Interviewer: The target is a DUF3224 domain-containing protein from Vagococcus: MGKSLFKVNDWQEEFTIEEKIAHARAVYDIEGELTGKINVDYTILYLNYNKENSHQSSSVFEGFMIFDGEMNGRKGRFILRDKGSFIDNQYEAKVEVITGTGTGDFIGISGKGTYEPAEEGMLLNLMIN

The starting nanobody, numbered sequentially, is: QVQLQESGGGLVQPGGSLRLSCAASGRVLSINRMSWFRQAPGKEREFVATAGWSGSTTFYADSVQGRFTVSRDNAKNTVYLQMNSLKPEDTAVYYCAIEIILSPSYYREYWGQGTQVTVSS

This is the structural model for those sequences.
């Protein structure tokens, strides 16, 4: 079970329903067991939206992370379903490899994992099958 | 490492104007909100204004609505606060704060050192 750290390289976000639903397009750089780039589109639902303090907001989100890079010498792409929430000051996020999306050395790849806040980004723990 | 530098504070008479600036430097990729807070002597720090991703996503405390204007220049990672019609009760240390995006809805918050604004006749 290996760890990877991902950090925002680019983030574009806008409300599609003001203060309720946002769409974000993001690029992460990832290092560690996985090394490369992740492109992701998110839909974010704000269960409440605090205009004065983002840490008092709560939300759920879903997205599809397109990983392009390398893992232990294997190279290619695969897609993770990314789902999470920030509720009561607790951040939870789960990912799952979407079966059939692997290319190159990732053909047939499957797995699931979680990620959590770290000092400089998000720490991903992904278990590949 | 992220650093914030406020400037533009000073002494002004009631009814006067000041413009505050706050520039962010260092690892400042993907800044969400850029905000102004203030703290008067003996009082809790309070929200003043925020600028979101674009200039049209601004929000103000009731006490400054119509008198203060927040704006940002994303190319310079700088937020501004134009303060007009200043009153003695606006006297405070003004702080800049920014949110660095880590993931959906999760941010790392950074604060400046503050700049003094004094409104006195």
């Amino acid at each position: 079970m290996g760890k990877s750290l991902f950090k925002v390289n680019d983030w574009q976000e806008e409300f599609t329903i003001e203060e309720k639903i946002a769409h974000a397009r993001a690029v992460y750089d990832i290092e560690g067991e996985l090394t490369g780039k992740i492109n992701v589109d998110y839909t974010i639902l704000y269960l409440n939206y605090n205009k004065e303090n983002s840490h008092q907001s709560s939300s759920v989100f879903e997205g599809f992370m397109i990983f392009d890079g390398e893992m232990n010498g294997r190279k290619g792409r695969f897609i993770l379903r990314d789902k999470g929430s920030f509720i009561d000051n607790q951040y939870e996020a789960k990912v799952e490899v979407i079966t059939g999306t692997g290319t190159g050395d990732f053909i047939g790849i499957s797995g699931k994992g979680t990620y959590e806040p770290a000092e400089e980004g998000m720490l991903l723990n992904l278990m590949i099958n | 490492q992220v650093q914030l530098q406020e400037s533009g504070g000073g002494l002004v008479q009631p009814g006067g104007s000041l413009r505050l600036s706050c520039a962010a430097s260092g690892r400042v990729l993907s800044i969400n909100r850029m905000s102004w807070f203030r703290q008067a002597p003996g009082k809790e720090r309070e929200f003043v204004a925020t600028a979101g991703w674009s200039g049209s996503t601004t929000f103000y405390a009731d006490s400054v609505q119509g008198r203060f204007t927040v704006s940002r220049d994303n190319a310079k990672n700088t937020v501004y606060l134009q303060m007009n019609s200043l009153k003695p009760e606006d006297t405070a240390v003004y702080y800049c704060a920014i949110e660095i995006i880590l993931s959906p809805s999760y941010y790392r918050e950074y604060w400046g050192q503050g700049t003094q604004v004094t409104v006195s006749s």

Designer: Every structure and binding outcome here is a computed prediction, with no measurement behind it.

Interviewer: The first design is R27K+W53L+L102Y+Y106L. Binder Arg27 forms a salt bridge with target Glu120, and Trp53 rests on target Trp11. In CDR3, Leu102 grazes the target, while Tyr106 lies against its Phe86, Tyr91 and Pro117. Does complementarity improve?

Designer: No, predicted binding worsens. The salt bridge disappears, Leu53 shifts to target Gln12, and Leu106 trades target Phe86 for Met122. Any of these could contribute, so the start remains the working design.

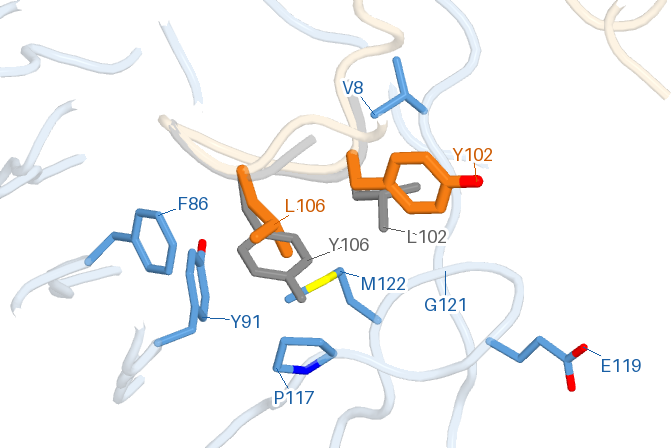
L102Y and Y106L near target Phe86, Tyr91 and Gly121, with old side chains gray, new ones orange and target residues blue. These views use one predicted model apiece and draw its polar contacts as dashes; a bond that most other predictions lack is treated as absent in the text.

Interviewer: Binder Ser30 touches target Val8, while Ser103 and Ser105 hydrogen-bond to target Tyr91 and Ser59. Does S30H+S103T+S105G+Y106F hold on as well?

Designer: About as well, by prediction, so it isn't kept. His30 and Thr103 touch more of the target, but Gly105 loses its hydrogen bond. Phe106 keeps the tyrosine's partners, suggesting that the hydroxyl matters little.

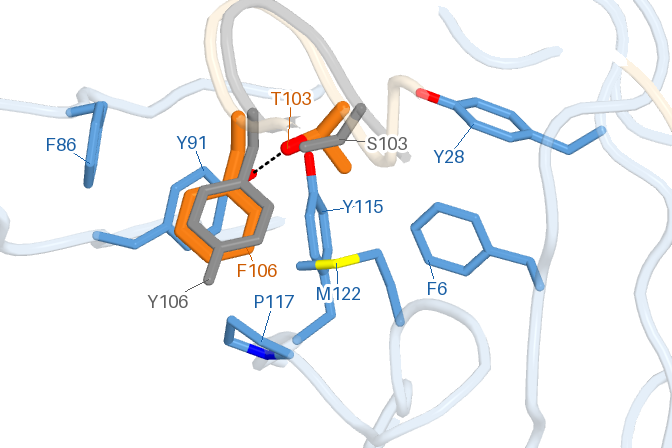
S103T and Y106F near target Phe6, Phe86, Tyr91 and Pro117.

Interviewer: Would W53K, replacing the CDR2 ring on target Trp11, help or hurt?

Designer: Neither, in the model, and it is set aside. Lys53 hydrogen-bonds to that tryptophan's backbone, perhaps compensating for the lost ring contact.

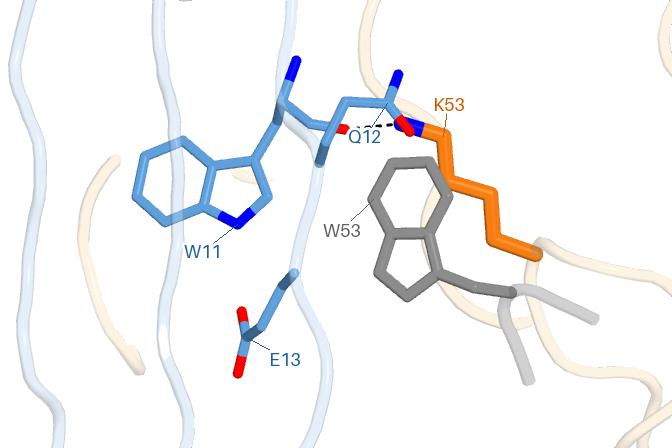
W53K beside target Trp11, Gln12 and Glu13.

Interviewer: Binder Phe59 sits against target Lys51 and Glu52, and Tyr107 against target Ser54. Does R27V+F59S+L102N+Y107Q stick better?

Designer: No, predicted binding is far worse, and the model cannot place the binder reliably. Losing two rings, a leucine and a salt-bridging arginine together may remove too much.

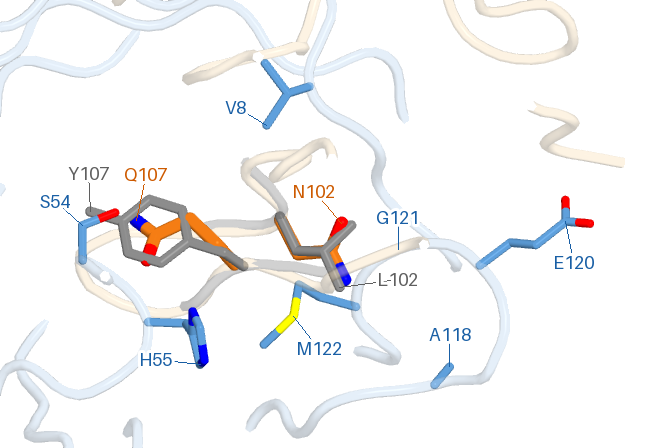
L102N and Y107Q near target Ser54, His55, Gly121 and Met122.

Interviewer: Binder Glu109, in CDR3, has no consistent partner. Does E109D improve the fit?

Designer: Yes, predicted binding improves, and this becomes the working design. Asp109 rests against target His55 and hydrogen-bonds to it. The charge is unchanged, so the shorter side chain probably positions its carboxylate better.

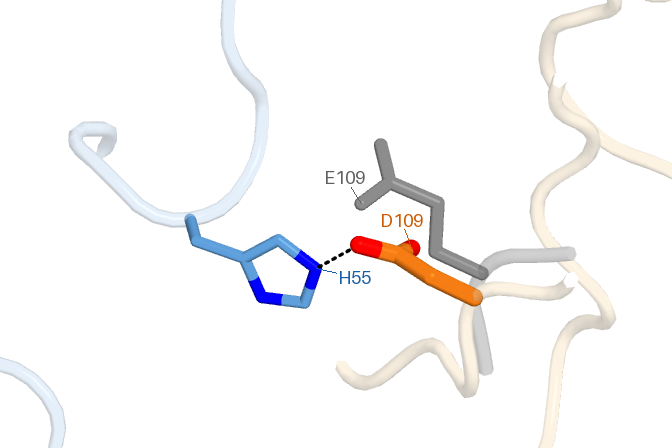
E109D beside target His55.

Interviewer: Take I100L+S103G+S105G+Y106H. Binder Ile100 makes no lasting contact, both serines form hydrogen bonds, and Tyr106 covers target Phe86, Tyr91, Pro117 and Met122. Is the hold as good?

Designer: Roughly as good, as computed, so the working design stays. The glycines make little contact, but His106 bonds to the backbone of target Ala118 and Gly121, which may offset that.

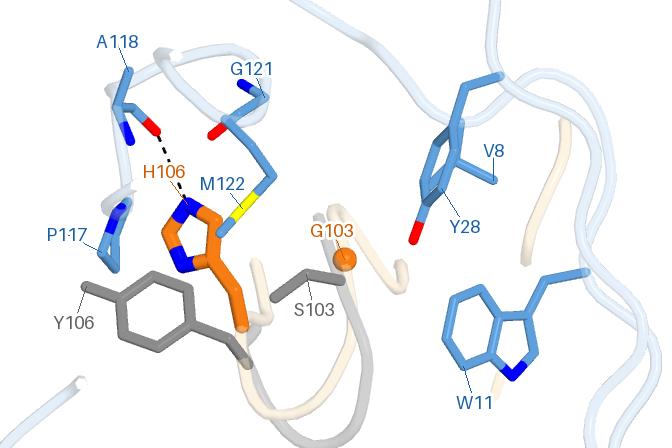
Y106H and S103G near target Pro117, Ala118, Gly121 and Met122.

Interviewer: Binder Ile101 leans on target Trp11, and Tyr107 on target Ser54. Would I101L+Y107G help or hurt?

Designer: It hurts greatly in the prediction. Leu101 still meets Trp11, and the backbone of Gly107 bonds to target His55. Glycine may leave a gap or loosen the loop, though leucine's shape could also be responsible.

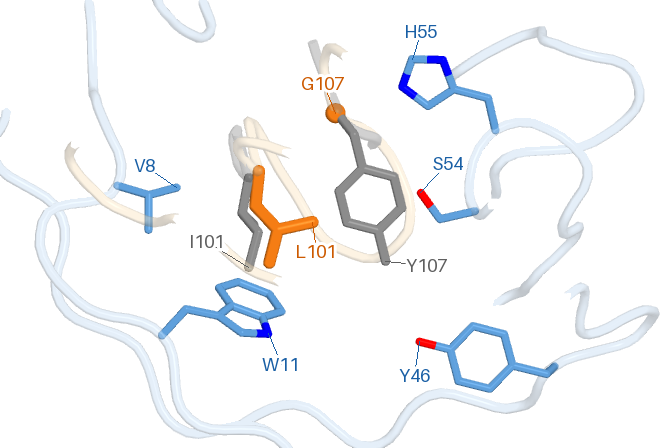
I101L and Y107G near target Trp11, Ser54 and His55.

Interviewer: Does Y107R alone, replacing that ring on target Ser54, make the binder stick better?

Designer: No, modelled binding is worse. Arg107 gains a salt bridge with target Glu13 and a hydrogen bond to target Tyr46. Meanwhile, binder Phe59 loses target Glu52, and binder Arg108 stops resting on target Glu119. Accommodating the arginine may cost more than it earns.

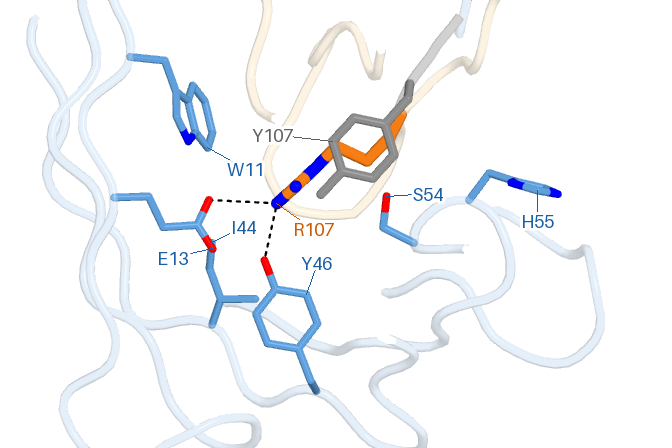
Y107R near target Glu13, Tyr46 and Ser54.

Interviewer: Next is L29M+I101L+L102S+D109G. Binder Leu29 touches target Asn9, Ile101 meets target Trp11, Leu102 skims target Gly121 and Met122, and Asp109 bonds to target His55. Does complementarity improve?

Designer: No, predicted binding falls sharply, with no dependable arrangement of the complex. Removing the helpful aspartate and making position 102 polar are plausible causes, but the replacements cannot be separated.

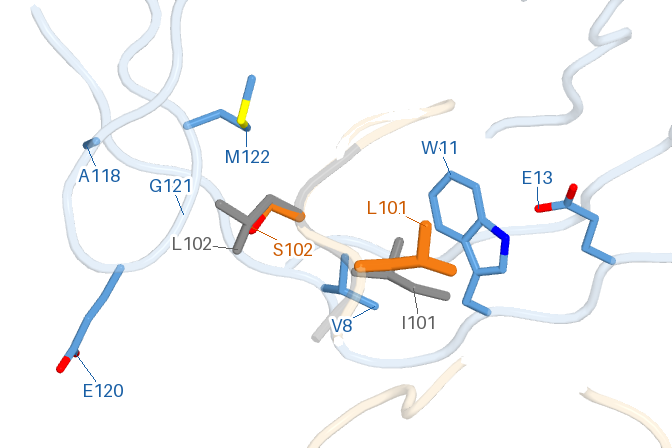
L102S and I101L near target Val8, Trp11, Gly121 and Met122.

Interviewer: I101V+Y107R also changes the binder residues on target Trp11 and Ser54. Does it hold on as well?

Designer: Yes, and the prediction is even better, making it the working design. Val101 keeps Trp11, Arg107 again engages target Glu13 and Tyr46, and binder Asn32 now bonds to Glu13 too. Since Y107R alone hurts, valine makes the difference in this pairing. Being one carbon smaller, it may let the loop settle around the arginine.

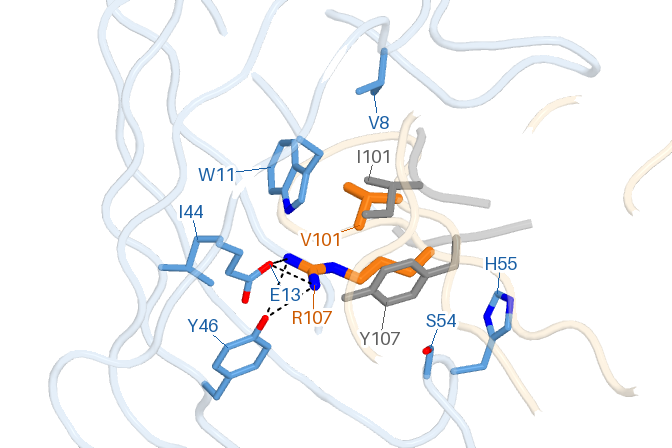
Y107R and I101V near target Trp11, Glu13 and Tyr46.

Interviewer: Binder Trp53 now touches target Gln12, and Thr57 brushes target Glu18. Glu99 and Ser103 bond to target Ser54 and Tyr91. Would W53N+T57H+E99H+S103M help or hurt?

Designer: It is predicted to hurt badly, leaving the binding position uncertain. Methionine might crowd the space at 103, or Glu99's bond might be missed.

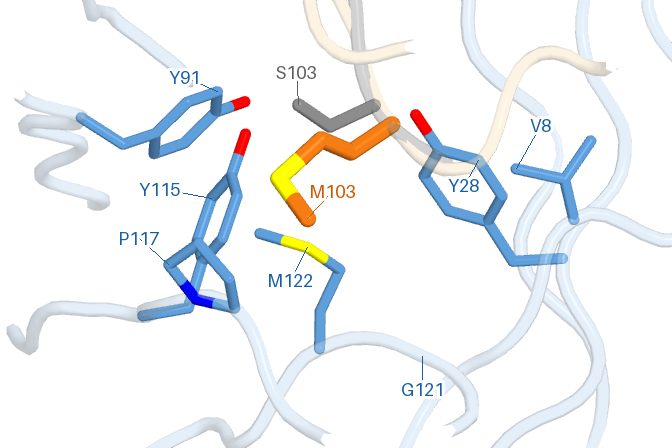
S103M near target Tyr91, Tyr115 and Met122.

Interviewer: Consider L29R+R33L+W53K+D109R. Binder Leu29 touches target Asn9, and Trp53 target Gln12. Arg33 bonds to the target's Tyr49–Lys51 loop and Ser54, while Asp109 now sits against its Asn53 and Ser54. Does this stick better?

Designer: Yes, computed binding improves, giving a new working design. Arg29 bonds to target Asn9, and Lys53 to target Trp11's backbone. Arg109 bonds to target Asn53 and the Glu52 backbone, and rests on His55. Leu33 gives up the old bonds. Added positive charge may suit this acidic surface, though no single replacement can take the credit.

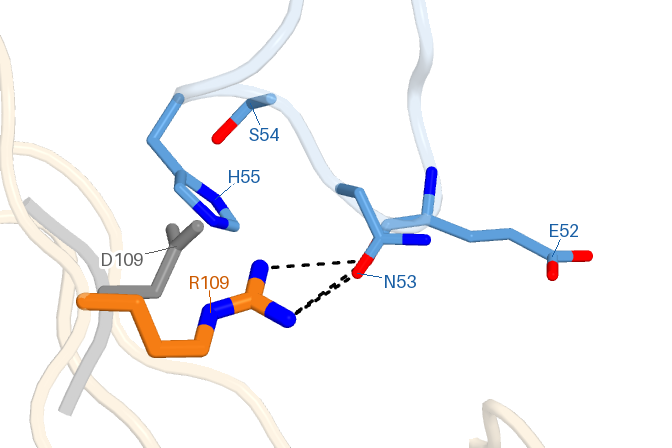
D109R near target Glu52, Asn53, Ser54 and His55.

Interviewer: Binder Phe59 now lies against target Glu19, Tyr49 and Lys51. Does F59L improve the fit?

Designer: No, predicted binding weakens. Leu59 keeps Lys51 and reaches target Glu18, but loses Glu19 and Tyr49. A flat ring probably covers this patch better than a branched chain.

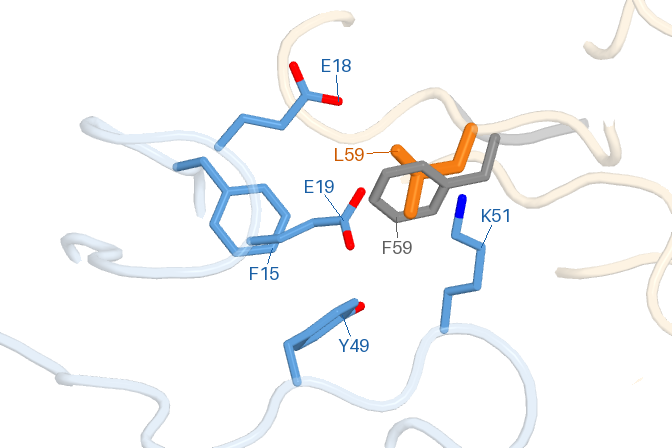
F59L near target Glu18, Glu19, Tyr49 and Lys51.

Interviewer: Binder Glu99 bonds to target Ser54, Val101 meets target Trp11, and Leu102 and Ser103 touch target Met122. Does E99D+V101L+L102I+S103M hold on as well?

Designer: No, the expected hold is far weaker, with no trustworthy placement. Three replacements look conservative, but this stretch of CDR3 may be sensitive to shape. Leu101 and Met103 also appear in earlier large losses, though never alone.

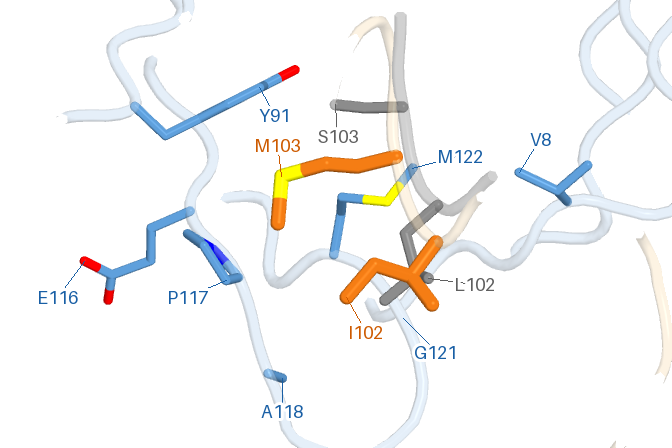
S103M and L102I near target Val8, Tyr91, Gly121 and Met122.

Interviewer: Binder Ser105 now nestles among target Phe61, Ser85, Phe86 and Tyr91, and Phe59 still covers its patch around target Tyr49. Would F59Y+S105N help or hurt?

Designer: Neither, by prediction, so it isn't adopted. Tyr59 keeps the ring contacts and bonds to target Glu18. Asn105 exchanges Phe86 and Tyr91 for backbone bonds to target Ser85 and Glu92. The new bonds may only repay the cost of displacing water.

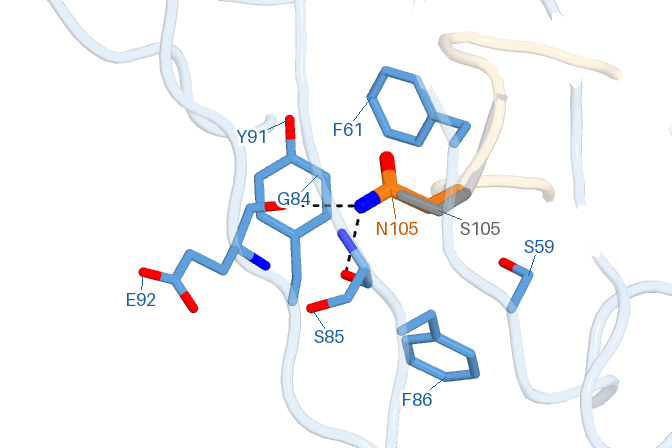
S105N near target Phe61, Ser85, Phe86 and Glu92.

Interviewer: Does S105R, at that same site among the target's aromatic rings, stick better?

Designer: No, predicted binding worsens. Arg105 stretches toward target Tyr46, Ser57 and Ser59, while binder Pro104 loses target Ile44 and binder Arg29 loses its bonds to target Asn9. The long, charged chain probably nudges the binder out of position.

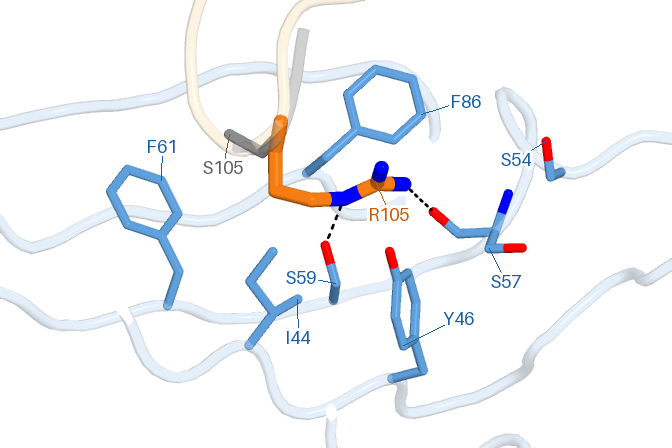
S105R near target Ile44, Tyr46, Ser57 and Ser59.

Interviewer: Which design is best overall?

Designer: The one carrying L29R+R33L+W53K+I101V+Y107R+E109R. It is predicted to bind far better than the start, with a confidently modelled interface: QVQLQESGGGLVQPGGSLRLSCAASGRVRSINLMSWFRQAPGKEREFVATAGKSGSTTFYADSVQGRFTVSRDNAKNTVYLQMNSLKPEDTAVYYCAIEIVLSPSYRRRYWGQGTQVTVSS

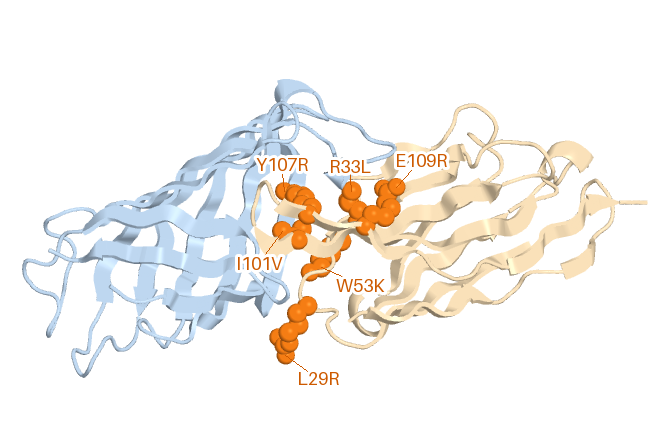
The whole final complex, with the target pale blue, the binder pale orange and side chains that differ from the start as orange spheres.

Interviewer: What does this target want from a binder?

Designer: The predictions favor a CDR3 that fits closely against the target's hydrophobic strand residues. Binder Val101 meets target Trp11, Leu102 meets target Met122, and Pro104, never varied, sits among target Trp11, Tyr42, Ile44 and Phe61. Small side chains suit binder positions 103 and 105, and a ring suits 106, beside target Tyr91 and Pro117.

Around that core, they favor an aromatic residue at binder position 59 and polar contacts from Arg29, Lys53, Glu99 and Arg108. Arg107 pairs with target Glu13, but pays off only alongside Val101 in these designs. Position 109 accepts aspartate or arginine, so reaching the target's Glu52–His55 stretch seems to matter more than charge.

They disfavor leucine at binder position 59 and arginine at 105. Leucine at 101, methionine at 103, glycine at 107 and replacements of Leu102 also warrant caution, though that evidence comes only from combined changes.